Design review of a minibinder against Thorarchaeota Gar1

A phenylalanine on a target strand lay at the centre of this site, offering a hydrophobic surface among polar and charged neighbours. The target was the H/ACA RNA-protein complex protein Gar1 from Candidatus Thorarchaeota, and the starting design was a 94-residue minibinder. All structures and binding outcomes here were computed, not measured.

Target sequence: MPECDILRRLGKVLHISKRGSVILRTDKTPPVGSRSIVLDKKAQEVGVIIDVFGPVKEPYVAIRPRRDFDTSKLVGQMLYLKKK

Starting binder: GEVLFFSQDPDASEEVYRRAGGVFVDAELLSIRRLRDSVRLTYRNLETGREETVSVPLSPQAEAFLRRVREARGRLRLRTVNLNGERWFVRALQ

Co-folded model of the target and the binder:
Amino acid sequence: MPECDILRRLGKVLHISKRGSVILRTDKTPPVGSRSIVLDKKAQEVGVIIDVFGPVKEPYVAIRPRRDFDTSKLVGQMLYLKKK
Amino acid sequence: GEVLFFSQDPDASEEVYRRAGGVFVDAELLSIRRLRDSVRLTYRNLETGREETVSVPLSPQAEAFLRRVREARGRLRLRTVNLNGERWFVRALQ
Repeated sequence: MPECDILRRLGKVLHISKRGSVILRTDKTPPVGSRSIVLDKKAQEVGVIIDVFGPVKEPYVAIRPRRDFDTSKLVGQMLYLKKK
Repeated sequence: GEVLFFSQDPDASEEVYRRAGGVFVDAELLSIRRLRDSVRLTYRNLETGREETVSVPLSPQAEAFLRRVREARGRLRLRTVNLNGERWFVRALQ
């Protein structure tokens, strides 16, 4: 598989925060900002990573979803980081 | 000591830790040092009275925290969390 085409597993969604951010844990520090596009299992864009915090070995990740994305079904689902 | 990323939004991260079953413990900041690749905090755990140390990799958030500490007048209180048998730095308190 070409390295530039790797769709990286990010982690399973733990919960949706009070302000609507999608929260998960991952085992490798991801990028933060507009180039950190997160996809669901159907390759639909969920949103972007806005924060990484907690233990460096397995950090928490906060994702801001697209305004029109329905996050209510995401808990427990694997999300993916779009290829670099 | 633990190696941690600082959150850009401490209120949001605090919610995450609480939902994960974390128990918060306040601490008193004793010292902070900038090292080559990290910031080291030493604080007194107010639950146990013991001194604890944590390292935070350099980042814009860690640099901002260092500046805030240097500008503080008097003692700075911190919030830590006990989670999964570990203790992590969460935020500075007012």

The binder's N-terminal loop ran along target Asp51 to Val56, with binder Val3 and Phe5 making backbone hydrogen bonds to target Val56 and Gly54. Its first helix covered target His15, Ile23, Phe53 and Tyr60. Each round applied substitutions to the working design, meaning the best one so far.

1. The S7P, D9S variant was predicted to lose much of its affinity. In the binder's loop, Ser7 had hydrogen-bonded to target Asp51, and Asp9 had formed a salt bridge with target Arg19. The substitutions removed the hydroxyl and charge involved, a plausible cause, although the variant could not be placed reliably on the target.

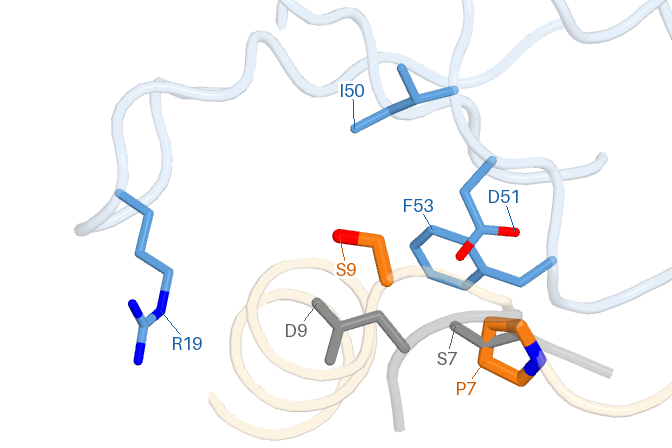
Binder substitutions S7P and D9S near target Arg19, Asp51 and Phe53, with old side chains gray, new ones orange and target residues blue. Throughout, dashed lines are the polar contacts of just the one model drawn; the text goes by what most predictions agree on, which may be fewer bonds.

2. For L4N with D9W, the predicted verdict was a severely impaired binder. Binder Leu4 had rested on target Gly54, and tryptophan could not replace the charge of binder Asp9. No dependable binding mode emerged to show which change mattered.

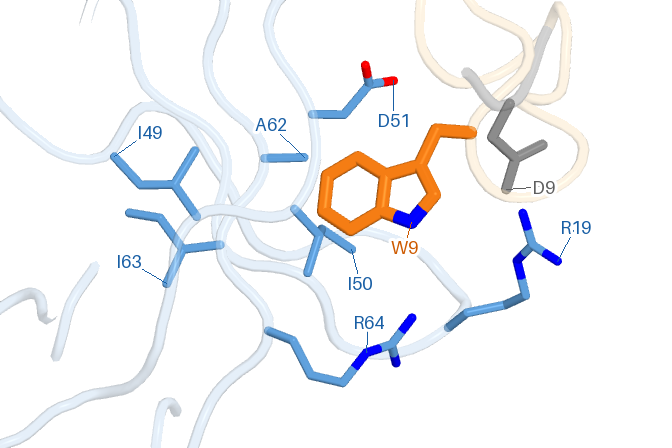
D9W, overlaid on the earlier design's pose, near target Arg19, Asp51 and Arg64.

3. With F6Y and D9L, modelled binding deteriorated sharply. Binder Phe6 had only grazed the target, so losing the acid at position 9 seemed the likelier cause, but the variant's placement was again uncertain.

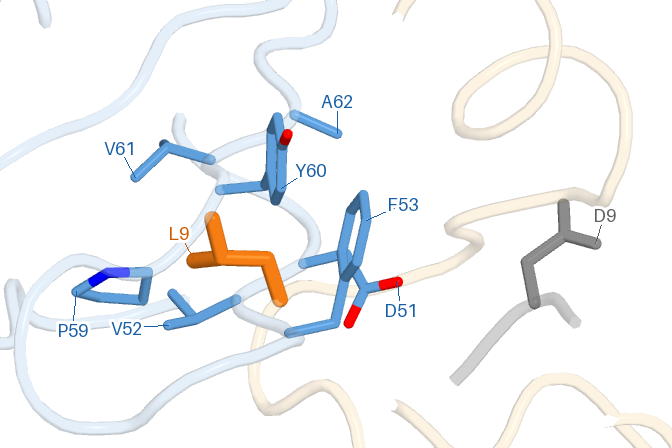
D9L, overlaid on the earlier design's pose, near target Asp51, Phe53 and Tyr60.

4. The F5W, D9P variant was expected to bind far more weakly. Binder Phe5 had nestled among target Thr29, Val52, Phe53, Val56 and Pro59. Tryptophan may have been too large there, while proline removed a charge and constrained the loop. No credible complex was available to check either idea.

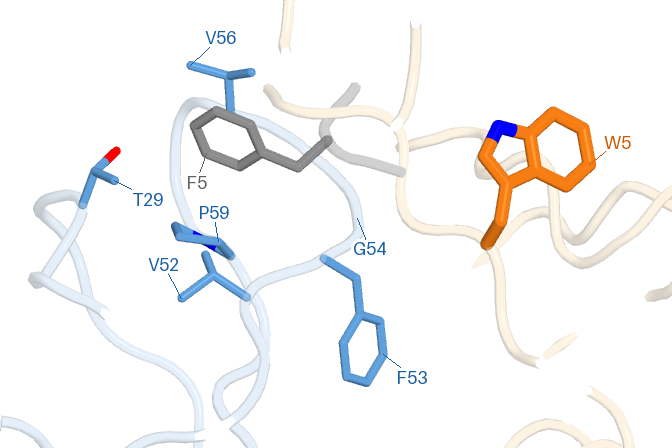
F5W, overlaid on the earlier design's pose, among target Thr29, Val52, Phe53 and Pro59.

5. For V16F with R19H, the computed verdict was a greatly impaired binder. In the first helix, binder Val16 had sat against target His15, Ile23, Phe53 and Tyr60, and binder Arg19 against target His15. The variant found no convincing position, perhaps because a ring overfilled the valine's space. The starting sequence remained the working design.

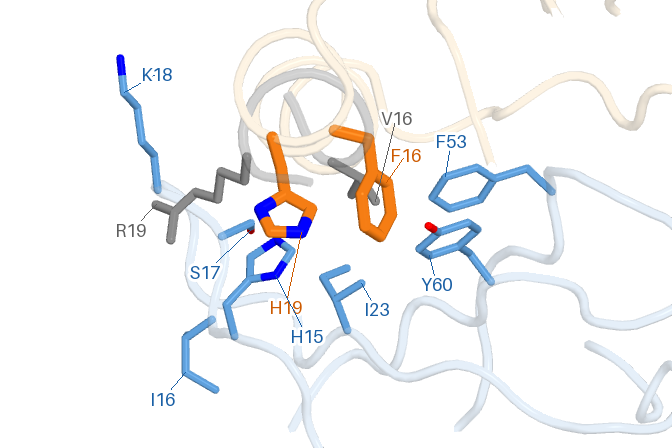
V16F and R19H beside target His15, Ile23, Phe53 and Tyr60.

6. With S13A and V16T, predicted binding improved. Binder Ala13 still lay on target Phe53, a surface that should suit a methyl group. Binder Thr16, similar in size to valine, kept its predecessor's contacts and added a hydrogen bond to target His15. Binder Asp11 took over the salt bridge to target Arg19 from Asp9, and binder Gln8 gained a hydrogen bond to the backbone of target Ile50. Either substitution could have helped, and both were kept.

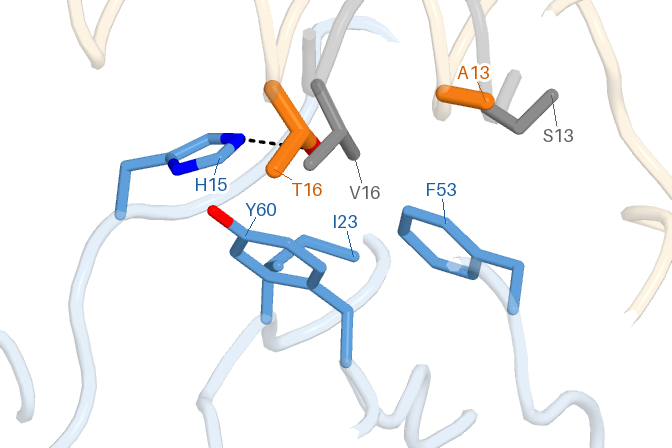
V16T and S13A with target His15, Ile23, Phe53 and Tyr60.

7. The E2Q, L4F variant was predicted to gain affinity. Binder position 2 had no lasting contact before or after, and Phe4 only brushed target Gly54 and Pro55, where leucine had packed. Binder Tyr17 and Trp88 settled against target Gly54, with Trp88 leaving target Tyr60. These shifts did not clearly explain the gain. Both substitutions were carried forward.

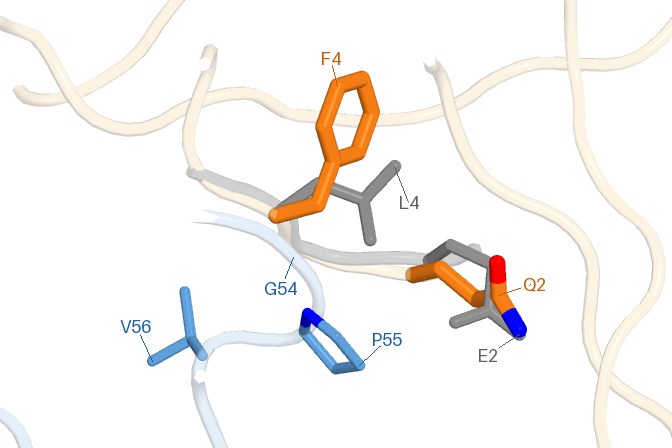
L4F and E2Q with target Gly54, Pro55 and Val56.

8. For F4Y, Q8F, Y17G and R19M, the predicted verdict was an impaired binder. Binder Gly17 gave up tyrosine's packing on target Phe53, Gly54 and Tyr60 and its hydrogen bond to Gly54, and may also have loosened the helix. Binder Phe8 lost the bond to target Ile50, while positions 4 and 19 changed little in their contacts. The set was discarded.

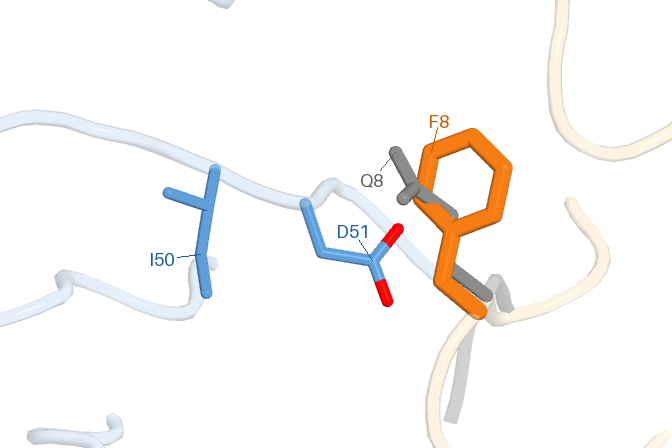
Q8F beside target Ile50 and Asp51.

9. With F4L and T16L, modelled binding fell far below that of the working design. Binder position 4 stayed peripheral. Binder Leu16 occupied threonine's site but could not hydrogen-bond to target His15, and binder Glu15 and Tyr17 lost their bonds to the target backbone. The longer side chain may have nudged the helix out of place.

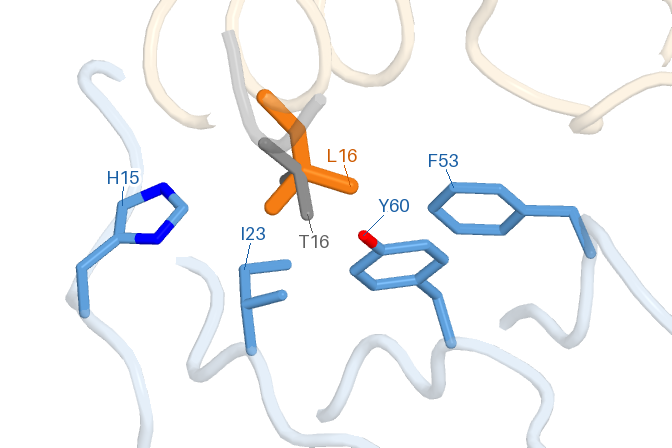
T16L among target His15, Ile23, Phe53 and Tyr60.

10. The A13W, E15S variant was predicted to lose a great deal of affinity. Binder Trp13 still touched target Phe53, but Ser15 lacked glutamate's hydrogen bond to the backbone of target Lys18, and binder Gln8 let go of target Ile50. Added bulk at one position and shorter reach at the other could both have contributed.

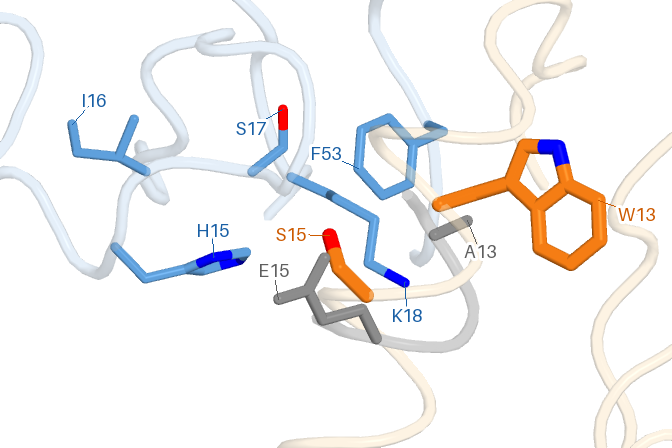
E15S and A13W near target His15, Ser17, Lys18 and Phe53.

11. For F5Y with Q8P, the computed verdict was a weaker binder. Binder Tyr5 preserved the ring's packing and added a hydrogen bond to target Thr29. Binder Pro8, having neither a backbone NH nor a side-chain amide, lost the bonds to target Asp51 and Ile50, which probably outweighed that addition. Neither substitution was kept.

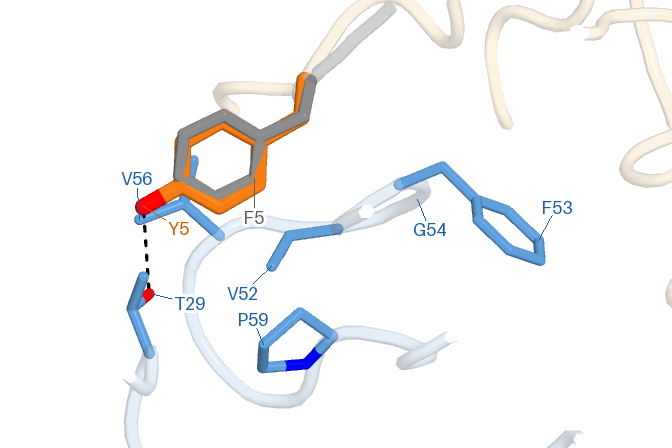
F5Y among target Thr29, Val52, Phe53 and Pro59.

12. With V3E and I32V, predicted binding improved. Binder Glu3 retained valine's backbone bond and packing with target Val56, while binder position 32, in a strand, had no steady contact. Binder Trp88 picked up target Arg25 and Tyr60, but binder Tyr17 lost its hold on target Gly54. The contacts left the gain unexplained. Both substitutions entered the working design.

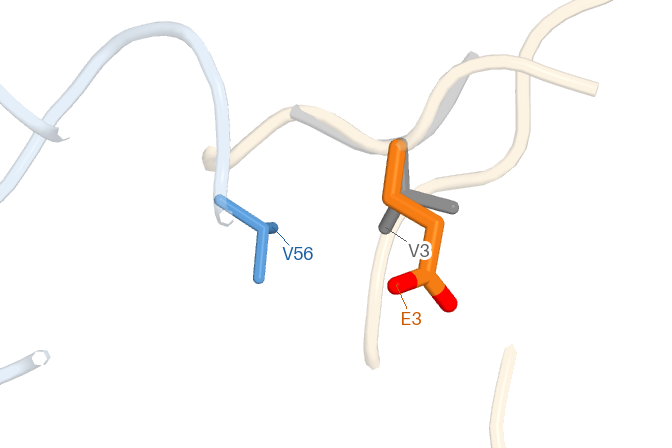
V3E beside target Val56.

13. The F5D, A13E, E15D, P57T variant was expected to lose much of its affinity. Binder Asp5 kept the backbone bond to target Gly54 but surrendered most of the ring's packing, bringing charge to a largely nonpolar patch. The shorter binder Asp15 no longer reached target Lys18, and Thr57 only skimmed target Val56, while Glu13 stayed on target Phe53. Several losses probably added together.

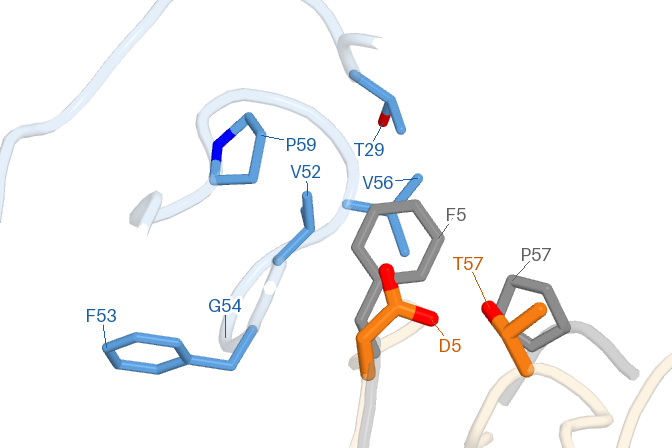
F5D and P57T with target Thr29, Phe53, Val56 and Pro59.

14. For E3F, F4W, F5Y and S7V, the predicted verdict was a severely impaired binder. The new aromatic residues preserved the earlier contacts, and binder Tyr5 again bonded to target Thr29. Binder Val7 lost serine's hydrogen bond to target Asp51. A nonpolar group beside that acid was a plausible culprit, though its effect was not isolated.

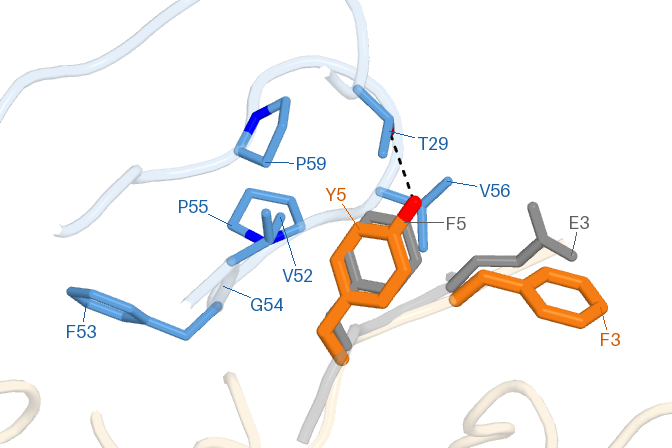
F5Y and E3F with target Thr29, Phe53, Pro55 and Val56.

15. With Q8H and Y17M, modelled binding deteriorated steeply. Binder His8 touched target Asp51 but lost the hydrogen bonds to it and to target Ile50. Binder Met17 still met target Phe53 and Tyr60, although a flexible chain may have matched those rings less well than tyrosine had.

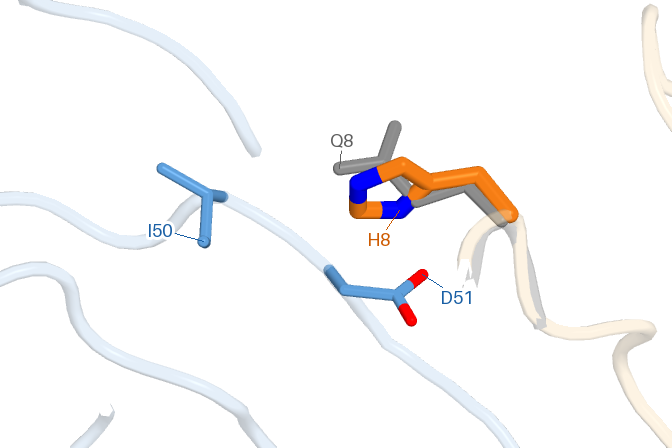
Q8H beside target Ile50 and Asp51.

16. The A13W, T16W variant was predicted to bind far more weakly. Binder Ala13 and Thr16 had both faced target Phe53, and the variant had no trustworthy bound arrangement. The tryptophans probably demanded more room than this face of the helix allowed.

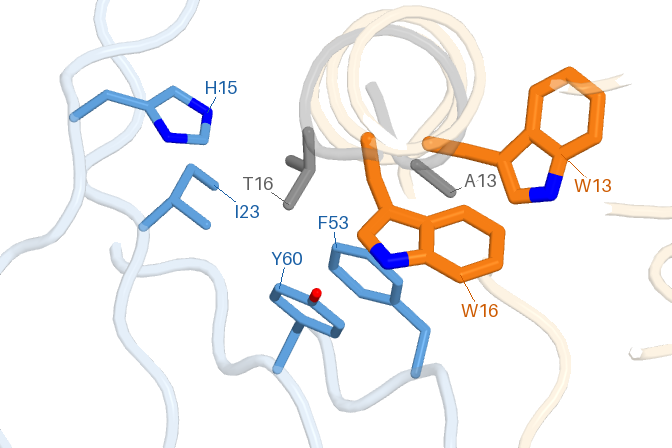
T16W and A13W with target His15, Ile23, Phe53 and Tyr60.

17. For F5Y, F6L, A12I and V23T, the computed verdict was an improved binder. Binder Tyr5 added its hydrogen bond to target Thr29, this time with binder Ser7 and Gln8 intact. Binder Ile12 reached target Arg19 and Phe53, where alanine had made no lasting contact. Binder Leu6 remained marginal and Thr23 stayed off the interface. Binder Tyr17 regained its bond to target Gly54, while Thr16 lost its bond to target His15. The new hydroxyl and wider hydrophobic cover were plausible contributors, and all four substitutions were kept.

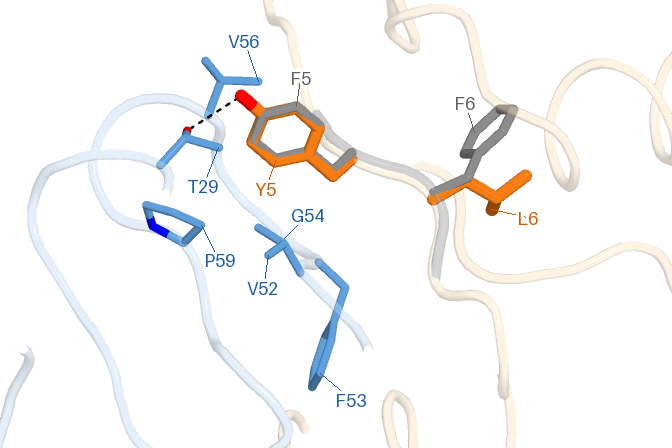
F5Y and F6L near target Thr29, Val52, Phe53 and Pro59.

18. With Y5F, T16L, A20N and T80I, predicted binding deteriorated greatly. Binder Phe5 lost the bond to target Thr29, while Leu16 touched the same residues as threonine had. Binder position 20 still only grazed target Tyr60, and position 80 made no steady contact. The contacts hardly explained so large a drop, but crowding at position 16 would agree with rounds 5, 9 and 16.

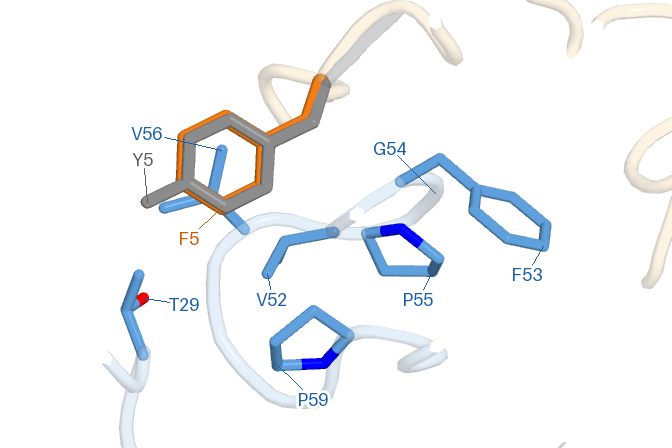
Y5F among target Thr29, Val52, Phe53 and Pro59.

The best design came from round 17 and carried E2Q, V3E, L4F, F5Y, F6L, A12I, S13A, V16T, V23T and I32V. Its interface was modelled with confidence, and it was predicted to bind far better than the start.

Final binder: GQEFYLSQDPDIAEETYRRAGGTFVDAELLSVRRLRDSVRLTYRNLETGREETVSVPLSPQAEAFLRRVREARGRLRLRTVNLNGERWFVRALQ

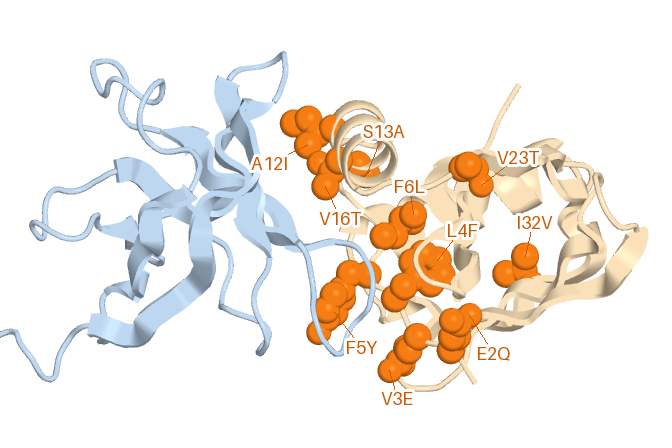
The final complex, with the target pale blue, the binder pale orange and side chains that differ from the start as orange spheres.

The predictions favored a binder that enclosed target Phe53 between a loop and a helix, although no substitution was tested alone and each preference is an inference. In the binder's loop, they favored backbone pairing from positions 3 and 5 to target Val56 and Gly54, with phenylalanine or tyrosine at 5, the latter able to bond to target Thr29. Binder Ser7 and Gln8 supplied hydrogen bonds around target Asp51. Acids at binder positions 9 and 11 complemented target Arg19, and every variant replacing Asp9 fared badly, even though its salt bridge came and went.

In the binder's helix, the predictions favored a hydrophobic residue at 12, a small one at 13, glutamate's reach at 15, compact threonine or valine at 16, and tyrosine at 17. They disfavored variants that put bulk at 13 or 16, shortened 15, removed the ring at 5 or 17, or placed proline or other nonpolar residues at 7 to 9.